# Antibody Fv mutants against a Nonomuraea winged helix-turn-helix transcriptional regulator

Target, a winged helix-turn-helix transcriptional regulator from Nonomuraea (possibly a single domain): MDIDPDGIRAPYLQLADTLRARIETGEFPPGRKVPSQTQLEEESGLSRNTVKKALDVLKSEGLLITAPGRGLFVTGPDNTSPT

Starting Fv, numbered sequentially along each chain: VH: QVQLVQSGAEVKKPGSSVKVSCKASGGTFGRFAFGWVRQAPGQGLEWVGSVSRYDGKANYARKFQGRVTITADKSSNIAYMELTSLRFEDTAVYYCARLRLLIDDDDTVIIIAYMNVWGQGTTVTVSS VL: QSALTQPPSASGSPGQSVTISCTGTYNNIGDDNFVSWYQQHAGKVPKLMIFEDSVRQSGVPDRFSGSKSGNTASLTVSGLQAEDEADYYCSSYDDSLNTFVFGGGTKLTVL

Structure prediction before any mutation:
């Protein structure tokens, strides 16, 4: 995972960008589990608080949601169109 | 953008029943569930219950158990809430809302009530 | 009787901060229970503002913030504006009742 801690874009936004791209490319199917916060800390080398900030960005964008006791999930895109 | 469109206002007598519909249309659809919330005049929000569109399982708040039936058409994007043995205190606006539906690795279905999409509301008036 | 307790009213002047509390039990506001906050203007449908205790829904100004400590959740509205005048409801899943519950609501008045 390519996070530049000295770059202009804050590390938590860089992580959010990376995860958004992974979701958009279909690596994580809608409604399915994604890597845990702990796994993302290990993959990125970022602190727990920085990873949480990145996840909160994606949650506010409607891309992620936490199910208590179950973990972190891609919020299903609203794109299974009946039209 | 997902939209929820509810059936029109109802005027009912005590002891009768009402059935309110909620149709999801427009935008994109994923797996989801329908939630029902009511609000009596001048009162707060009150949870009624939910139904999963995929397995048809419903959950009801204890207050409504035995009087409410919430269903979803297995082949459509329409849910129904039927409330029986109507009383004057059942006079309220009844809202449907989209709930998120998630599937865990063990195929457990999880419903999350972060209601960011709401129907316009259906006014049900119970009067003599 | 609401399972979650909110003050019935709160008020502030433009530019001030107001905090609305939501108190429950370990069964509905605890480490494993998430709190959501809804805003409702008179005659309008409710609007989701905060979920997962502190995450702002898309399009919600950053002057709205949520927090949770022990069995109490809080919604803070900073830089209060006239359009913030509305009813505010907290919500969570109650593990004992096996259902979602709402607070009784707080009418926020902007003086």
């Amino acid at each position: 995972m390519d996070i530049d801690p000295d770059g202009i874009r804050a590390p938590y936004l860089q992580l959010a960008d990376t995860l958004r791209a992974r979701i958009e490319t279909g690596e994580f199917p809608p409604g399915r589990k994604v890597p845990s916060q702990t796994q993302l800390e290990e993959e990125s080398g970022l602190s727990r608080n920085t990873v949480k900030k990145a996840l909160d960005v994606l949650k506010s964008e409607g891309l992620l949601i936490t199910a208590p006791g179950r973990g972190l999930f891609v919020t299903g895109p609203d794109n299974t169109s009946p039209t | 953008q997902v939209q929820l469109v509810q059936s029109g206002a109802e005027v009912k007598k005590p002891g009768s029943s009402v059935k309110v519909s909620c149709k999801a249309s427009g935008g994109t659809f994923g797996r989801f569930a329908f939630g029902w919330v009511r609000q009596a005049p001048g009162q707060g929000l009150e949870w009624v219950g939910s139904v999963s569109r995929y397995d048809g399982k419903a959950n009801y708040a204890r207050k409504f158990q035995g009087r409410v039936t919430i269903t979803a058409d297995k082949s459509s994007n329409i849910a129904y809430m039927e409330l029986t043995s109507l009383r004057f205190e059942d006079t309220a606006v009844y809202y449907c809302a989209r709930l998120r539906l998630l599937i865990d690795d063990d195929d457990t279905v999880i419903i999350i009530a972060y209601m960011n999409v709401w129907g316009q509301g259906t006014t049900v008036t119970v009067s003599s | 009787q609401s399972a979650l307790t909110q003050p019935p009213s709160a008020s502030g002047s433009p530019g001030q901060s107001v905090t609305i509390s939501c108190t429950g039990t370990y069964n509905n506001i605890g480490d494993d229970n998430f709190v959501s906050w809804y805003q409702q203007h008179a005659g309008k449908v409710p609007k989701l503002m905060i979920f997962e205790d502190s995450v702002r829904q898309s399009g919600v100004p950053d002057r709205f913030s949520g927090s949770k400590s022990g069995n109490t959740a809080s919604l803070t509205v900073s830089g209060l504006q006239a359009e913030d005048e509305a009813d505010y409801y907290c919500s969570s899943y109650d593990d004992s009742l096996n259902t979602f519950v709402f607070g009784g609501g707080t009418k926020l008045t902007v003086l």

All structures and binding effects here are computational predictions, not experimental findings.

## Light-chain F51Q

Light-chain F51, a framework residue, packs against K59 in a target helix. F51Q is predicted to leave the hold on the target far looser than in the starting design, which remains the baseline. No reliable complex is obtained, so new contacts cannot be assigned. The aromatic ring probably supports the lysine's aliphatic stem better than a flexible amide can.

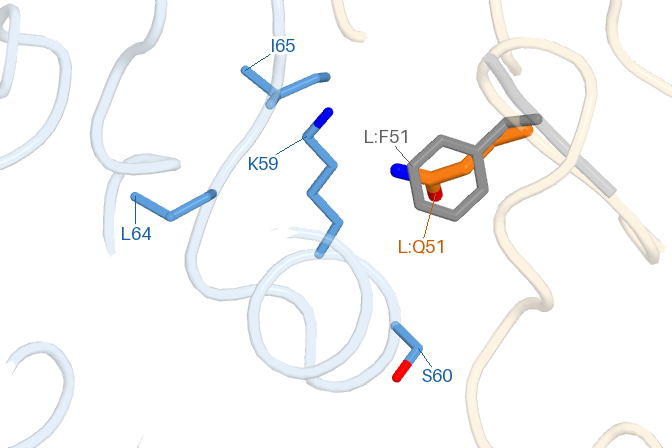
Light-chain F51Q overlaid on the earlier pose near target K59, S60, L64 and I65, with the old side chain gray, the new one orange and target residues blue. These views use one predicted model apiece and draw its polar contacts as dashes; the discussion ignores those that don't recur across predictions.

## Heavy-chain R100W

Heavy-chain R100, in CDR-H3, contacts target I65 and T75, hydrogen-bonds to the G76 backbone and pairs with D78. R100W yields a tighter predicted binder and becomes the baseline. Tryptophan retains only the I65 and T75 packing, while light-chain R56 gains a backbone hydrogen bond with target S60. A broad ring may cover this strand surface well enough to outweigh the lost polar contacts.

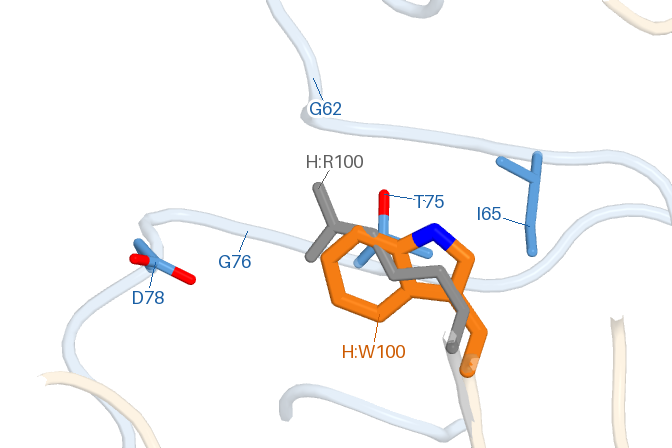
Heavy-chain R100W with target I65, T75, G76 and D78.

## Light-chain V55I/S58R

In CDR-L2, light-chain V55 rests on target K59, and light-chain S58 grazes target S60. With V55I/S58R, predicted binding improves, and both edits are retained. The isoleucine spans target D56, K59 and S60. The arginine makes backbone hydrogen bonds with target S60 and E61 and a salt bridge with D78. Fuller coverage of the helix and complementary charge could each contribute.

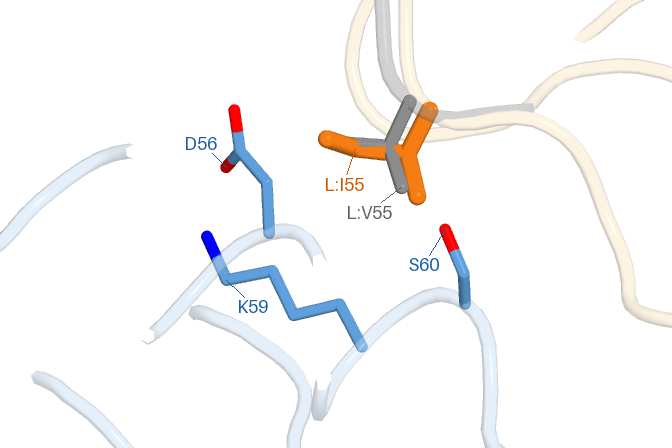
Light-chain V55I with target D56, K59 and S60.

## Heavy-chain T28K with light-chain D32Q/F34M

Heavy-chain T28 has no persistent target contact. In CDR-L1, light-chain D32 brushes target P68, and light-chain F34 packs against T66 and P68. Once these edits are made, the modelled interaction is essentially preserved, and the baseline stands. The lysine and glutamine remain peripheral. Methionine keeps target T66 but loses P68, suggesting that a nonaromatic hydrophobe can serve here.

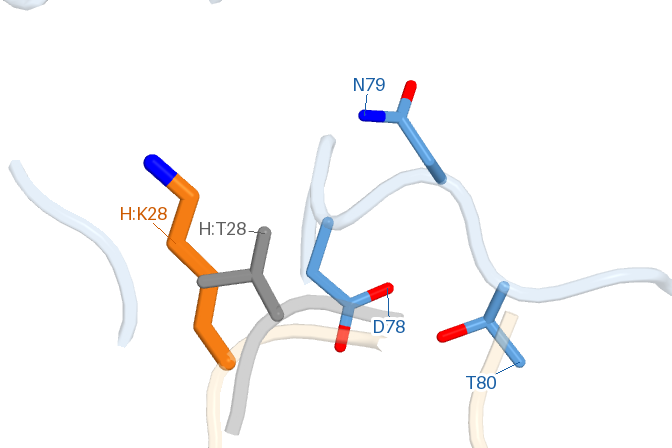
Heavy-chain T28K with target D78, N79 and T80.

## Heavy-chain W100M with light-chain R58S

Heavy-chain W100 lies on target I65 and T75, while light-chain R58 engages target S60, E61 and D78. With W100M/R58S, predicted binding comes out much weaker than for the baseline, and the mutant is discarded. No dependable pose emerges. Earlier designs dock with serine at light-chain 58, which casts suspicion on the methionine or the combination, although neither edit is isolated.

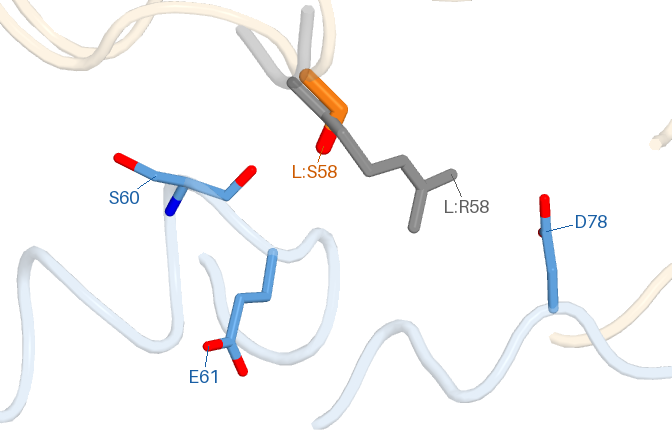
Light-chain R58S overlaid on the earlier pose near target S60, E61 and D78.

## Heavy-chain L101E with light-chain Q57R/F100L

Heavy-chain L101 and light-chain F100, both in third CDRs, lack steady target contacts, and light-chain Q57 skims target S60. These edits are expected to improve binding, and all enter the baseline. The glutamate lightly touches target G31, the arginine brushes S60 and G62, and the leucine makes no lasting contact. Such marginal contacts do not explain the gain.

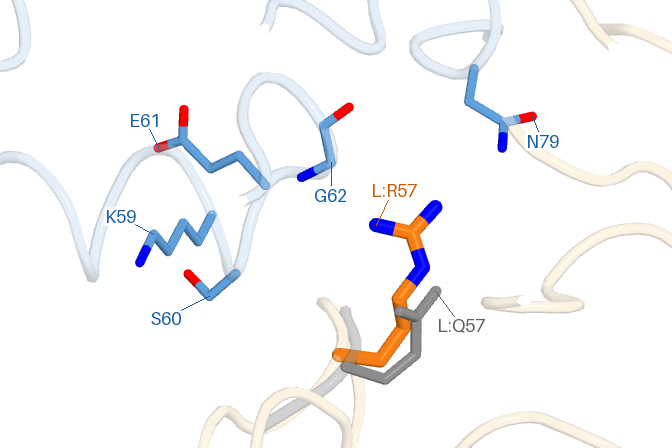
Light-chain Q57R with target K59, S60, E61 and G62.

## Heavy-chain D105S with light-chain E52M

Heavy-chain D105 grazes target K33. Light-chain E52, in CDR-L2, packs against target K59 and T66, forming a salt bridge with the former and a hydrogen bond to the latter's backbone. D105S/E52M leaves the computed hold much looser, so the baseline is kept. The pose shifts: methionine meets target A67, serine brushes R32 and K33, and heavy-chain W100 and L102 leave I65 as other contacts form. Losing the carboxylate that links target helix and strand is the likelier cause.

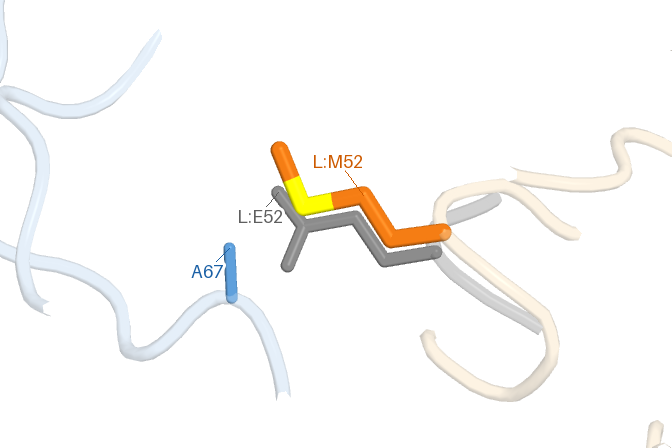
Light-chain E52M near target A67, with the old binder overlaid on the new pose.

## Heavy-chain D104E/V117P

In CDR-H3, heavy-chain D104 bridges target K33 and R70 and packs against R70 and F73. Heavy-chain V117 just reaches target N79. D104E/V117P yields a far looser predicted binder and is set aside. Glutamate keeps the salt bridges and adds a backbone hydrogen bond with target R32, but loses F73. Heavy-chain D106 and T108 release target R70, and the proline has no steady contact. The longer acid may displace its neighbours, or proline may distort the loop base.

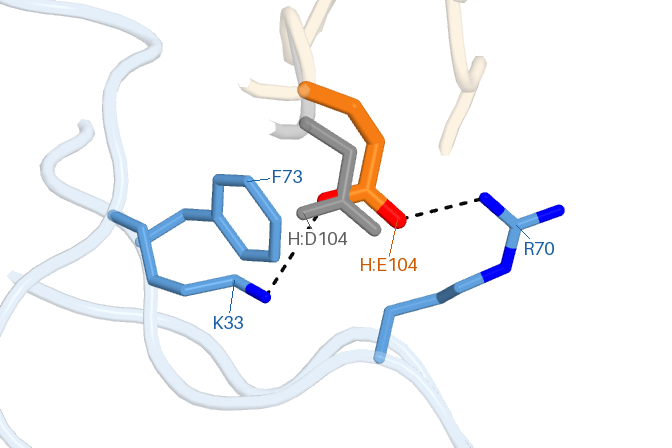
Heavy-chain D104E with target K33, R70 and F73.

## Heavy-chain R98I with light-chain F51L/E52D

Heavy-chain R98, at the base of CDR-H3, pairs with target D78. Light-chain F51 and E52 both engage target K59, and E52 also holds T66. Predicted binding deteriorates sharply with these edits, and none is kept. Isoleucine loses the salt bridge, leucine scarcely reaches target K59, and aspartate retains only the K59 charge pair. Charge without sufficient reach seems inadequate at light-chain 52, though any of these losses could matter.

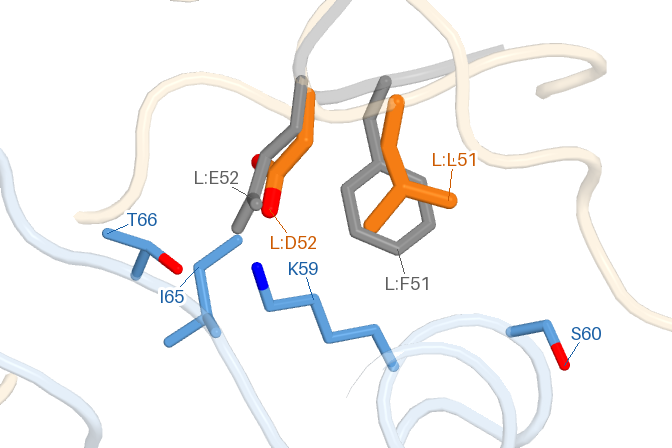
Light-chain F51L/E52D with target K59, S60, I65 and T66.

## Heavy-chain D107G with light-chain N33G

Neither heavy-chain D107 in CDR-H3 nor light-chain N33 in CDR-L1 contacts the target consistently. Once both become glycine, the modelled interaction is about the same, and the baseline is unchanged. The glycines also stay clear, while heavy-chain I110 picks up target F73. The original side chains appear dispensable.

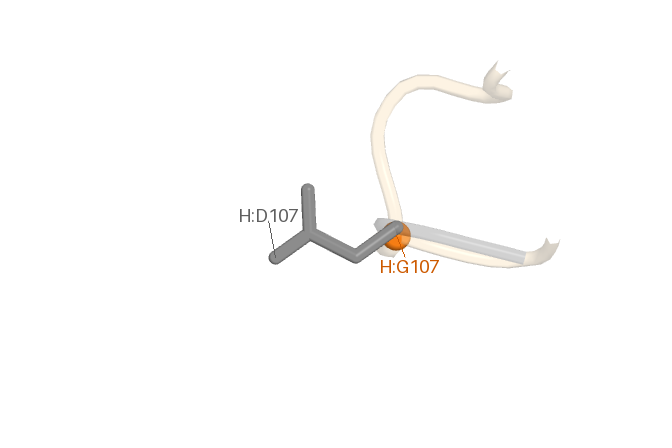
Heavy-chain D107G, with no target residue close enough to be drawn.

## Light-chain F51A/R56Y/R57K

Light-chain F51 supports target K59. Light-chain R56 and R57 brush target S60, with R57 also near G62. With F51A/R56Y/R57K, computed binding comes out far weaker, and the mutant is dropped. Alanine only grazes target I65, and the tyrosine and lysine remain marginal. Heavy-chain contacts also rearrange, with I110 and I112 leaving target A67. Removal of the ring is a plausible cause, consistent with light-chain F51Q.

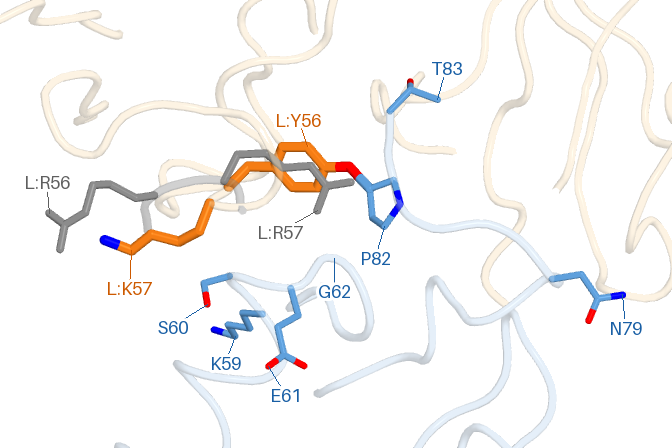
Light-chain R56Y/R57K with target K59, S60, E61 and G62.

## Light-chain Y93F

Light-chain Y93, in CDR-L3, has no stable target contact. Y93F is expected to leave binding roughly as is, and it is not adopted. Phenylalanine likewise stays off the target, so the hydroxyl seems unimportant to the interface.

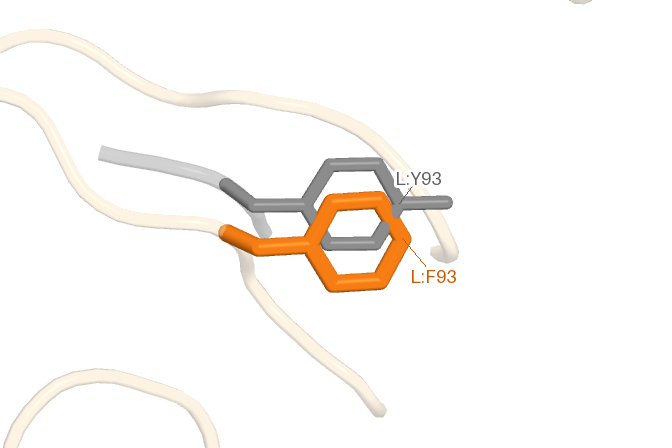
Light-chain Y93F, with no target residue near enough to be shown.

## Heavy-chain I103T with light-chain F34R

Heavy-chain I103, in CDR-H3, packs against target R32 and shares a backbone hydrogen bond with G31. Light-chain F34 covers target T66 and P68. I103T/F34R leaves the predicted hold much looser, and the baseline stays. Threonine merely brushes target G31 and F73, and arginine makes little contact with T66 and P68. Both sites probably prefer nonpolar bulk, in keeping with the tolerated methionine at light-chain 34.

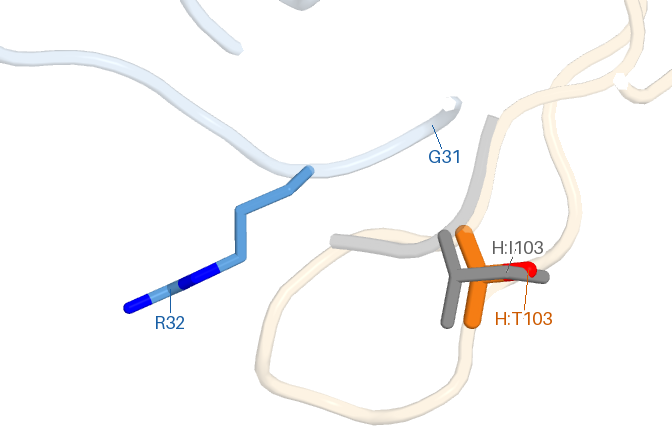
Heavy-chain I103T with target G31 and R32.

## Heavy-chain W100P with light-chain I55K/R57P

Heavy-chain W100 contacts target I65 and T75. Light-chain I55 covers target D56, K59 and S60, while light-chain R57 skims S60 and G62. These edits yield a much looser modelled binder and are not retained. The heavy-chain proline trades target T75 for N79, the light-chain proline touches little, and light-chain E52 loses its packing on T66. The lysine pairs with target D56 but sits near K52 and K59. Charge repulsion and proline's backbone constraints could both be responsible.

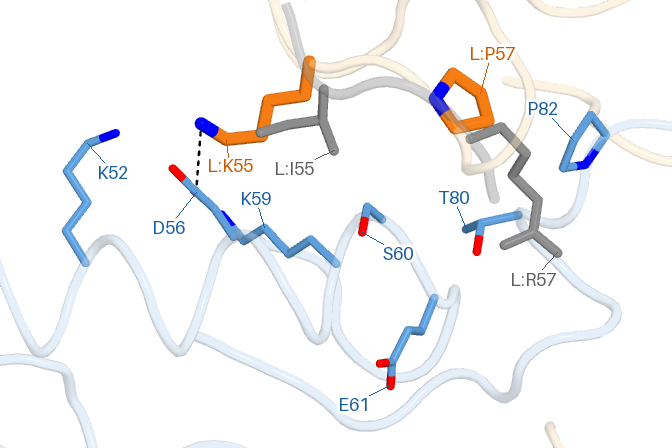
Light-chain I55K/R57P with target K52, D56, K59 and S60.

## Heavy-chain Y114N with light-chain D31G

Heavy-chain Y114, in CDR-H3, rests against target I65, whereas light-chain D31 in CDR-L1 has no steady partner. Predicted binding improves with Y114N/D31G, which becomes the baseline. Asparagine keeps the I65 contact, and glycine stays off the target. Heavy-chain W100 leaves target I65, but heavy-chain I110 gains F73, and light-chain E52 and R57 add hydrogen bonds to target T66 and the S60 backbone, respectively. Smaller side chains may let the loops settle more closely.

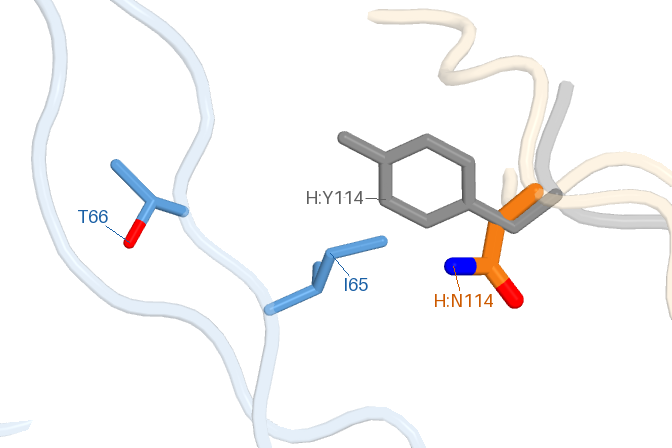
Heavy-chain Y114N with target I65 and T66.

## Heavy-chain L102Y/D107A with light-chain R56H

Heavy-chain L102 packs against target I65 and F73, heavy-chain D107 grazes target R32, and light-chain R56 has a backbone hydrogen bond with target S60. Once these edits are made, the computed interaction is severely undermined, and the baseline is retained. Histidine keeps its bond, and alanine has no steady contact. Tyrosine keeps target I65 and F73 and reaches G31, but heavy-chain I103 loses target G31 and R32, and heavy-chain D104 stops packing on R70. The larger ring may crowd its neighbours off the target.

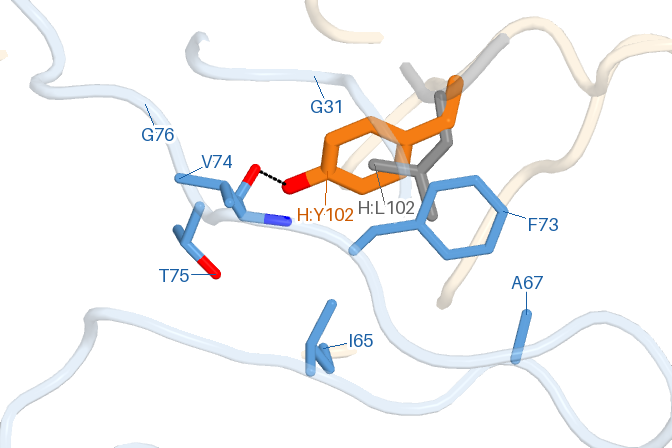
Heavy-chain L102Y with target G31, I65 and F73.

## Final design

The best design carries heavy-chain R100W/L101E/Y114N and light-chain D31G/V55I/Q57R/S58R/F100L. It has a confidently modelled interface and is predicted to bind far better than the start.

Final sequence: VH: QVQLVQSGAEVKKPGSSVKVSCKASGGTFGRFAFGWVRQAPGQGLEWVGSVSRYDGKANYARKFQGRVTITADKSSNIAYMELTSLRFEDTAVYYCARLWELIDDDDTVIIIANMNVWGQGTTVTVSS VL: QSALTQPPSASGSPGQSVTISCTGTYNNIGGDNFVSWYQQHAGKVPKLMIFEDSIRRRGVPDRFSGSKSGNTASLTVSGLQAEDEADYYCSSYDDSLNTLVFGGGTKLTVL

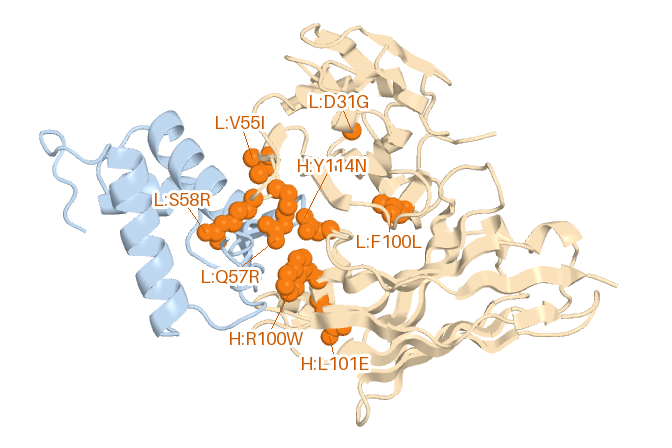
The final complex, with the target pale blue, the binder pale orange and side chains that differ from the start as orange spheres.

## What the predictions favor

Along the target helix, the predictions favor an aromatic ring at light-chain 51 against K59, and a glutamate at light-chain 52 long enough to engage both K59 and T66. Light-chain 55 suits an aliphatic residue such as isoleucine. Arginines at light-chain 56 to 58 bond with target S60 through backbone interactions, so the need for their charge is uncertain.

The target surface formed by I65, A67, F73 and T75 takes hydrophobic CDR-H3 residues: heavy-chain W100, L102, I110 and I112, with a smaller asparagine accommodated at 114. Nonpolar side chains also suit heavy-chain 103, against target R32, and light-chain 34, against T66 and P68. Heavy-chain F29 covers target P30 and V74 to P77, but is untested. Charge complementarity comes from heavy-chain D104 facing target K33 and R70, heavy-chain D106 facing R70, and heavy-chain R98 facing D78.

The predictions argue most directly against glutamine at light-chain 51. Combined mutants also caution against smaller residues there, shortening or neutralizing light-chain E52, positive charge at light-chain 34 or 55, methionine or proline at heavy-chain 100, threonine at heavy-chain 103, and larger side chains at heavy-chain 102 or 104.